# Fitting a minibinder to a DUF551 domain

Oily side chains gain from being buried, whereas charged ones resist losing their water unless they find a partner. The site on this target, a DUF551 domain-containing protein from a Candidatus Aminicenantes bacterium, set the two kinds side by side, and a 63-residue minibinder had to accommodate both. Nothing was measured in a laboratory: every structure and outcome here was computed.

Target sequence: MCWVFYSFIQIGENRGKMMEWISVKDRLPDFEKRLVVAYGHCKNPVIQKRIAGPDEDFIELCEYTRQHGFLRGPFLFSATHWMPLPSPPKE

Starting binder: SEDERAALYLLDLLYENFGNEYVRRAFKEIAERILEKGDAAEEIREMVENVLVVLRIREEAEQ

Predicted complex (target, then binder):
Amino acid sequence: MCWVFYSFIQIGENRGKMMEWISVKDRLPDFEKRLVVAYGHCKNPVIQKRIAGPDEDFIELCEYTRQHGFLRGPFLFSATHWMPLPSPPKE
Amino acid sequence: SEDERAALYLLDLLYENFGNEYVRRAFKEIAERILEKGDAAEEIREMVENVLVVLRIREEAEQ
């Protein structure tokens, strides 16, 4: 019977590491002081315009803290999505 | 104003060199002057206030 075989396929075969955005509405990082990939914009309009250009969301490397949210260098970052960084390659 | 232009220039430097203490110190000095005078554009005042908050957060974490 092949339906067990189909169940395996529906659960997902690991053809490679799937890189998916995590919505901040679904889940926030459960770690602090480590970099994540964030998608969003600078909270401050002057900073957004100066650093990233016009009013478009962009990808940035940020730290996350529960108290202050997503941070990049000198500014707060308003993220809608994030994902963890990949593990370093093996040598 | 000259101070507003300096703050924007130093913001660019902080973005690329955030760990540099001379850049942080220079930004703080200009930002404090902008806030003391009170004649800068509202958005510039808000920007310098926001960056000063982040600098305080980072410095406390680094101590």

The binder's first and third helices lay against a target helix carrying V46, I47, R50 and I51, a target loop running from R72 to L76, and neighboring strands. Every edit was made to the binder, and each mutant was compared with the best design so far, called the working design.

## 1. L11M, Y15W and V54L

With L11M, Y15W and V54L in place, predicted binding stayed level. In the first helix, M11 traded the target's I47 and P74 for F75. The larger W15 reached more of the target but lost tyrosine's hydrogen bond to its E60. In the third helix, L54 exchanged target F75 for H68 and L76. The binder shifted, gains and losses apparently cancelled, and the edits were dropped.

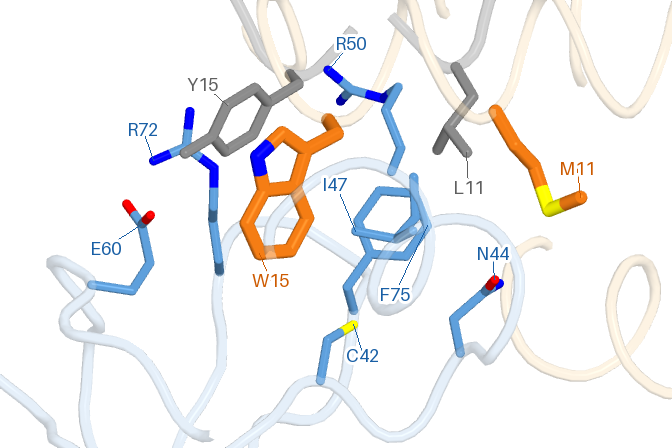
Y15W and L11M near target I47, E60, R72 and F75, with old side chains gray, new ones orange and target residues blue. In every panel, a dashed line is a polar contact in that particular model; the text follows the consensus of the predictions, so the two can differ.

## 2. L11F, Y15I and E43D

Here L11F, Y15I and E43D raised predicted binding. F11 kept leucine's contacts with target I47 and P74 and added R50 and I51, plausibly because a ring covers more nonpolar surface. I15 lost the hydrogen bond to target E60, while D43, in the third helix, still touched target V46. No single edit could be credited, and all three entered the working design.

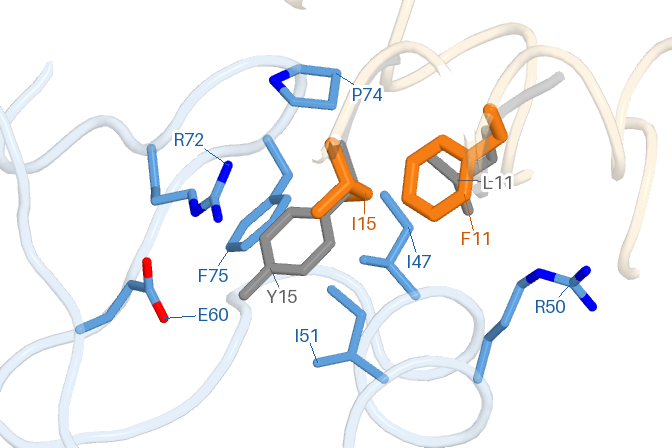
Y15I and L11F among target I47, R50, I51, E60 and P74.

## 3. I15Y, D43L and E46F

Following I15Y, D43L and E46F, the complex showed severely impaired binding in the prediction, with no reliable placement of the binder. Two acids beside target V46 had become hydrophobic, perhaps unsuitably for that spot, but there were no new contacts to check. The mutant was discarded.

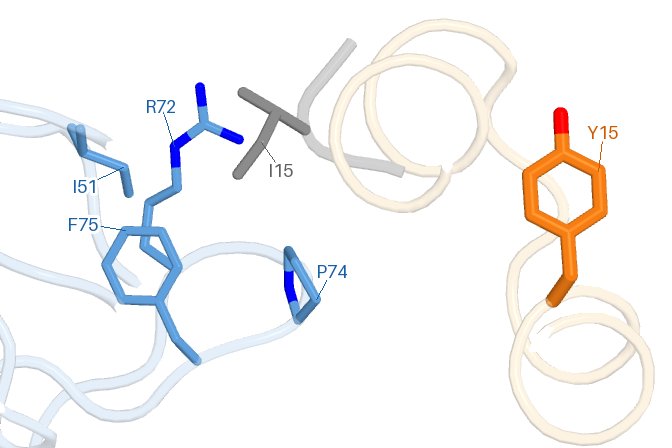
I15Y laid onto the earlier design's pose, near target I51, R72, P74 and F75.

## 4. I15Y and F18V

Binding was evaluated for I15Y and F18V, which helped greatly in the prediction. Tyrosine again lay against target I51 and hydrogen-bonded to E60, which isoleucine, lacking a hydroxyl, could not do. In the loop after the first helix, the smaller V18 kept target G73 but released P74. Binder E16 also gained a salt bridge to target R72. Both edits were kept, and the result suggested that tyrosine alone had not spoiled the previous mutant.

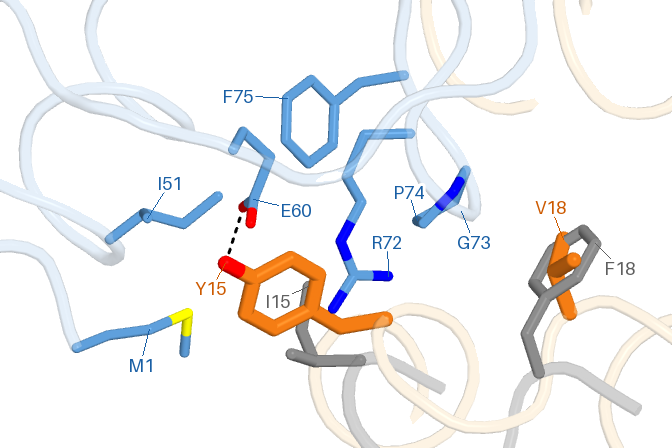
I15Y and F18V beside target I51, E60, R72, G73 and P74.

## 5. E16D and V18F

The mutant carrying E16D and V18F was predicted to bind far less tightly than the working design. The shorter D16 lost the salt bridge to target R72, and F18 regained target P74 without rescuing the result. Either the lost charge pair or the bulky ring might have been responsible, and neither edit was kept.

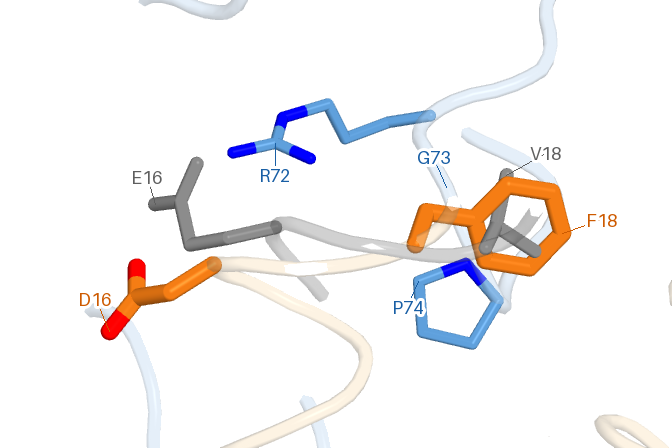
V18F and E16D next to target R72, G73 and P74.

## 6. L14I and N50R

As a result of L14I and N50R, predicted affinity decreased sharply, leaving no trustworthy pose. L14 had rested on target P74, and isoleucine branches closer to the helix backbone. Arginine put a long, charged chain where binder N50 had only grazed target N44. The cause remained unclear, and both were dropped.

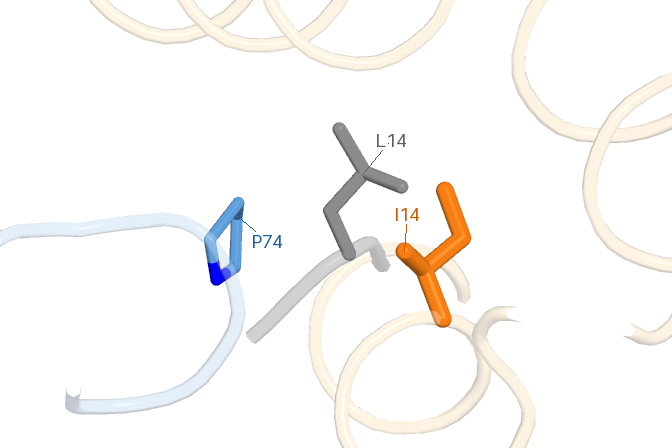
L14I beside target P74.

## 7. L14M

With L14M in place, predicted binding held level. Flexible and similar in size to leucine, methionine maintained the contact with target P74. The salt bridge from binder E16 to target R72 disappeared at no evident cost, which made V18F the likelier problem in mutant 5. The working design retained L14.

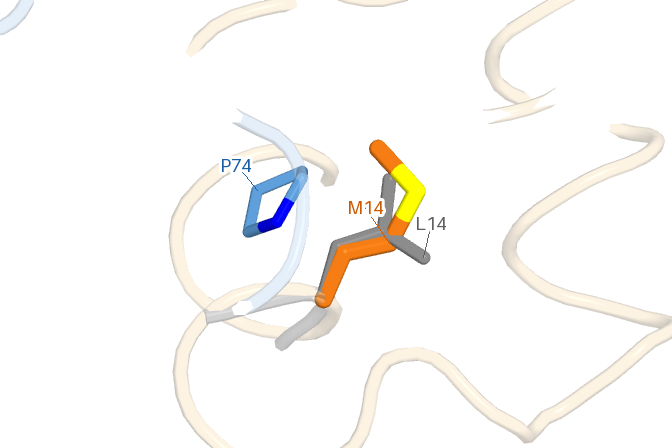
L14M against target P74.

## 8. L14F and R58H

Here L14F and R58H lowered predicted binding steeply, and the complex could not be modelled with confidence. R58, in the third helix, had formed a salt bridge with target E63 and a hydrogen bond to the target backbone at G73. Histidine, shorter and mostly neutral, would struggle to replace these, though F14 might also have crowded target P74. Both were rejected.

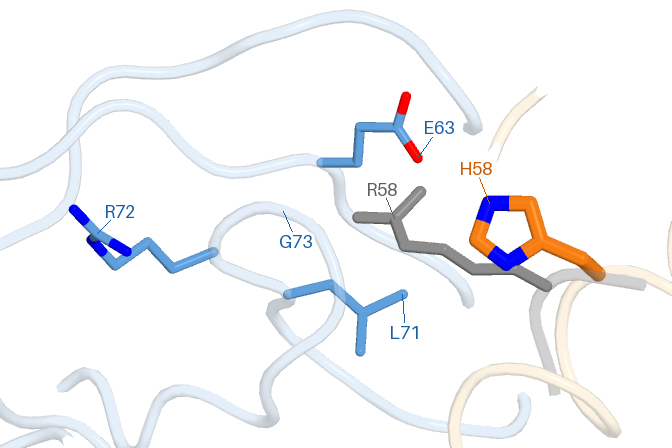
R58H near target E63, L71, R72 and G73.

## 9. I57Q

Following I57Q, the complex showed much weaker predicted binding. I57, in the third helix, had packed against target H68, whereas polar glutamine found no stable partner. Binder F11 and L14 also slipped off target P74, so this one hydrophobic contact probably helped to seat the whole binder. Isoleucine stayed.

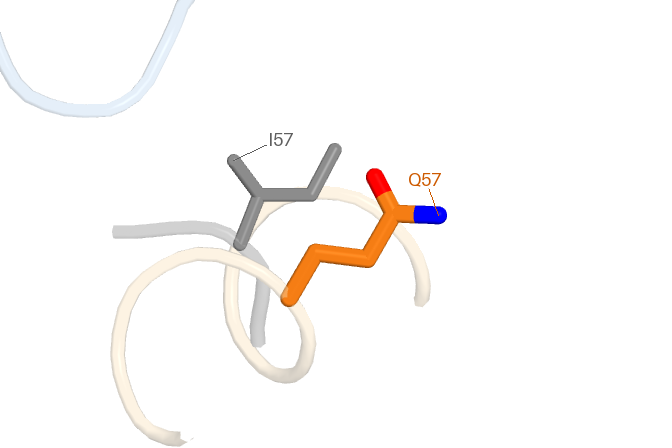
I57Q, with the old binder laid onto the new pose and no target residue close enough to draw.

## 10. V23G

Binding was evaluated for V23G, which was predicted to help. Neither valine nor glycine at this second-helix position touched the target consistently. Elsewhere, binder E16 lost target R72 and binder V51 lost target P74, so the contacts did not explain the gain. G23 joined the working design.

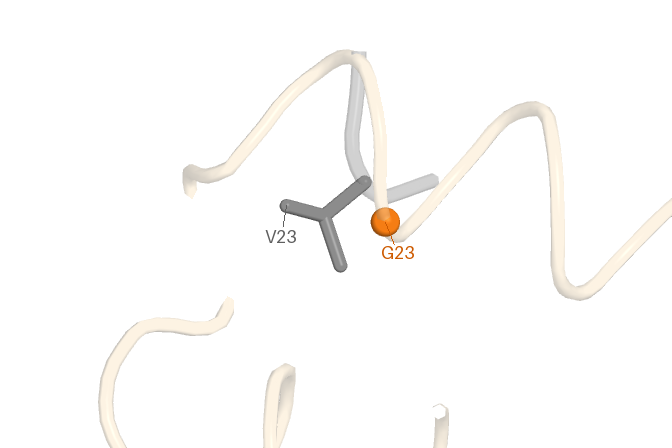
V23G, with no target residue close enough to draw.

## 11. E46M and M47H

The E46M and M47H mutant was expected to bind far more weakly than the working design, and it yielded no dependable pose. Binder E46 had only brushed target N44, but M47 had spread across target N44, V46 and I47. A rigid, polar histidine might have suited that largely oily patch poorly, although the edits were not separated. Neither was kept.

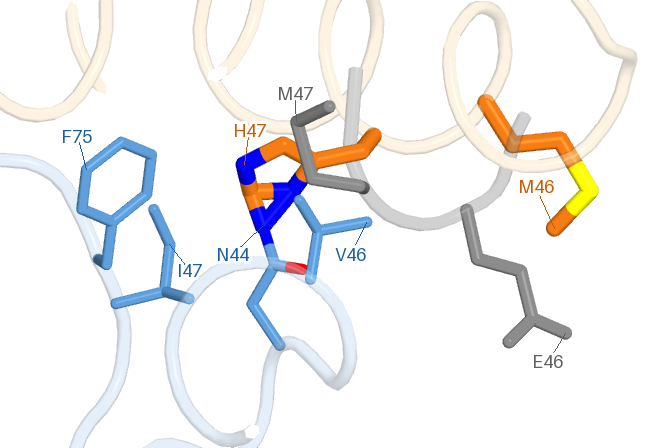
M47H and E46M near target N44, V46, I47 and F75.

## 12. E46D

As a result of E46D, predicted affinity held. The shorter acid turned a glancing contact with target N44 into a hydrogen bond, perhaps one that merely replaced a bond to water. The working design kept E46.

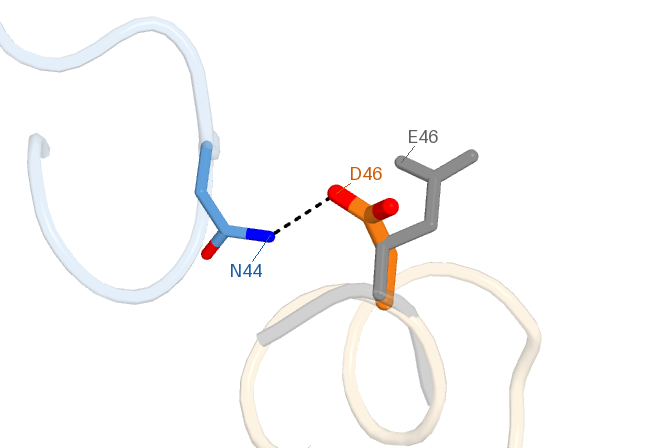
E46D beside target N44.

## 13. F11L, L14H and E46D

With F11L, L14H and E46D in place, predicted binding fell heavily, and the binder's position became uncertain. E46D had been harmless alone, which pointed to the first helix. Leucine offered less surface than F11 had spread over target I47, I51, P74 and F75, while histidine brought polarity next to that proline. All three were dropped.

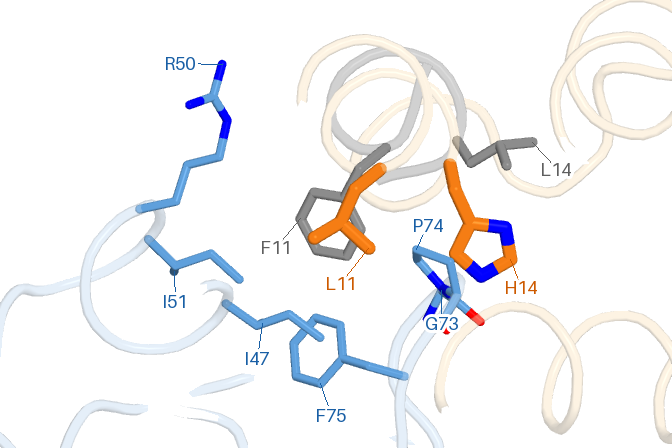
F11L and L14H laid onto the earlier design's pose, near target I47, I51, P74 and F75.

## 14. L8F, D12S and V51F

Here L8F, D12S and V51F greatly lowered predicted binding, with no credible pose. Binder L8 and D12 had both contacted target R50, the latter through a salt bridge that serine cannot form. Binder V51 had skimmed target I47 and P74, where a ring might not have fitted. Blame could not be divided, and none was kept.

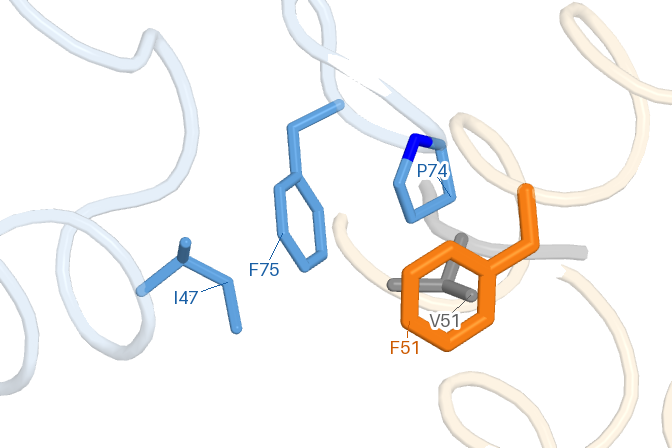
V51F near target I47, P74 and F75.

## 15. D12Y, D43V and V51I

Following D12Y, D43V and V51I, the complex showed badly impaired predicted binding and no convincing arrangement. The charge partnering target R50 was again removed. So was the acid D43, which had touched target V46 and shared a backbone hydrogen bond with target N44, while binder position 51 grew bulkier. Any of these could have mattered, and the working design stood.

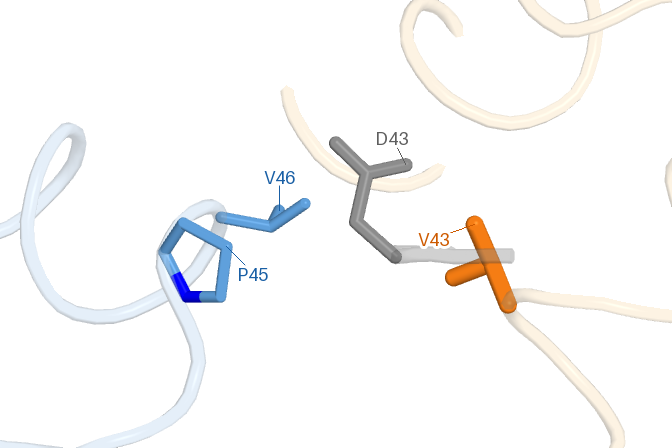
D43V laid onto the earlier design's pose, beside target P45 and V46.

## 16. Y15H and E46Y

Binding was evaluated for Y15H and E46Y, which hurt it greatly in the prediction. H15 preserved the hydrogen bonds to target E60 and R72 but lost packing against E60 and P74. Y46 reached target N44 and P45, while binder I44 lost target V46. Keeping the hydrogen bonds was evidently not enough, and both edits were discarded.

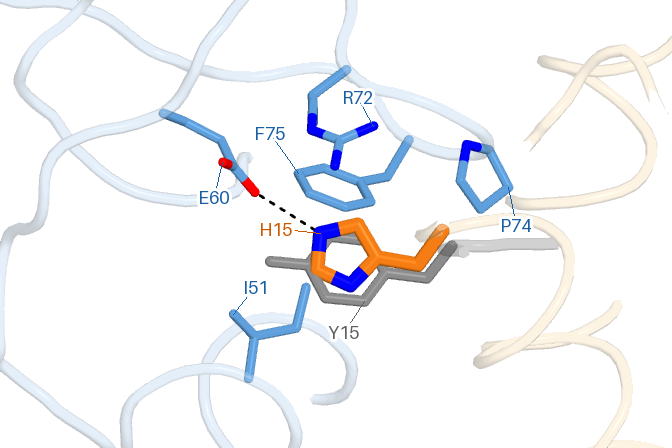
Y15H among target I51, E60, R72, P74 and F75.

## 17. V18Y and V54L

The V18Y and V54L mutant was predicted to bind much less tightly than the working design. Y18 touched target G73 and P74, as valine by then did, so its bulk added no partners. L54 kept target P74, F75 and L76 but lost L71. V54L had appeared in the neutral first mutant, casting tentative suspicion on the ring at position 18. Both valines stayed.

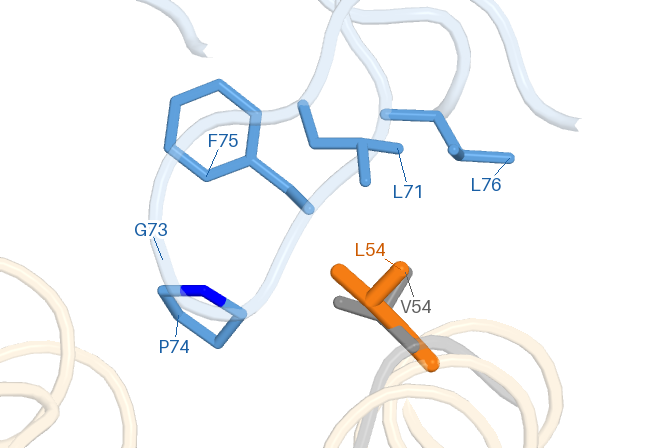
V54L near target L71, P74, F75 and L76.

## 18. L14P, E46Q and V51S

As a result of L14P, E46Q and V51S, predicted affinity dropped drastically, and no pose could be trusted. Proline tends to break helices, and it replaced a leucine resting on target P74. The other edits removed a charge near target N44 and put a hydroxyl near target I47. A distorted first helix was a plausible but unproven cause, and the mutant was rejected.

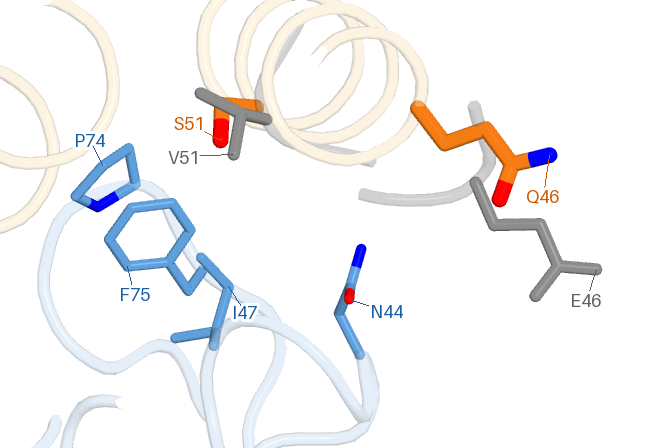
V51S and E46Q near target N44, I47, P74 and F75.

## What this target wanted

The best design was mutant 10, which differed from the start by L11F, F18V, V23G and E43D. It had a confidently modelled interface and far stronger predicted binding.

Final binder: SEDERAALYLFDLLYENVGNEYGRRAFKEIAERILEKGDAAEDIREMVENVLVVLRIREEAEQ

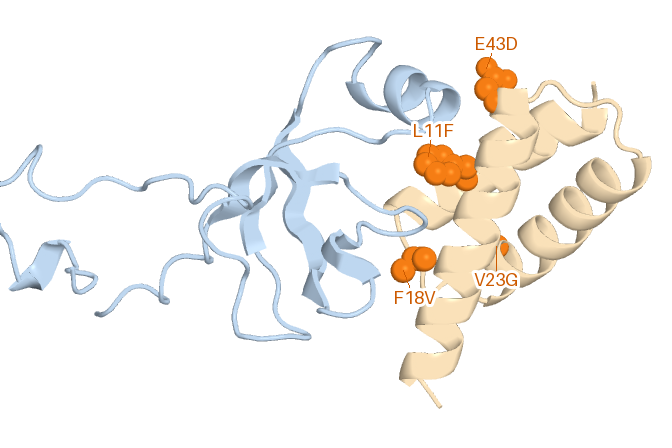
The whole final complex, with the target pale blue, the binder pale orange and side chains that differ from the start as orange spheres.

The predictions favored hydrophobic cover for target I47, I51, P74 and F75, supplied by binder F11, leucine or methionine at 14, M47 and V54. They favored tyrosine at binder position 15, combining ring packing with a hydrogen bond to target E60, and a small V18 beside the target loop. Binder I57 against target H68 had the most direct support, having been changed alone. Two salt bridges flanked this core, from binder D12 to target R50 and from binder R58 to target E63. The favored design also had acids at binder positions 43 and 46 and, for unexplained reasons, glycine at 23.

The predictions argued against glutamine at binder position 57. On the weaker evidence of combined edits, they also discouraged breaking either flanking salt bridge, adding bulk at 18 or 51, placing histidine at 14, 15 or 47, and putting proline in the first helix.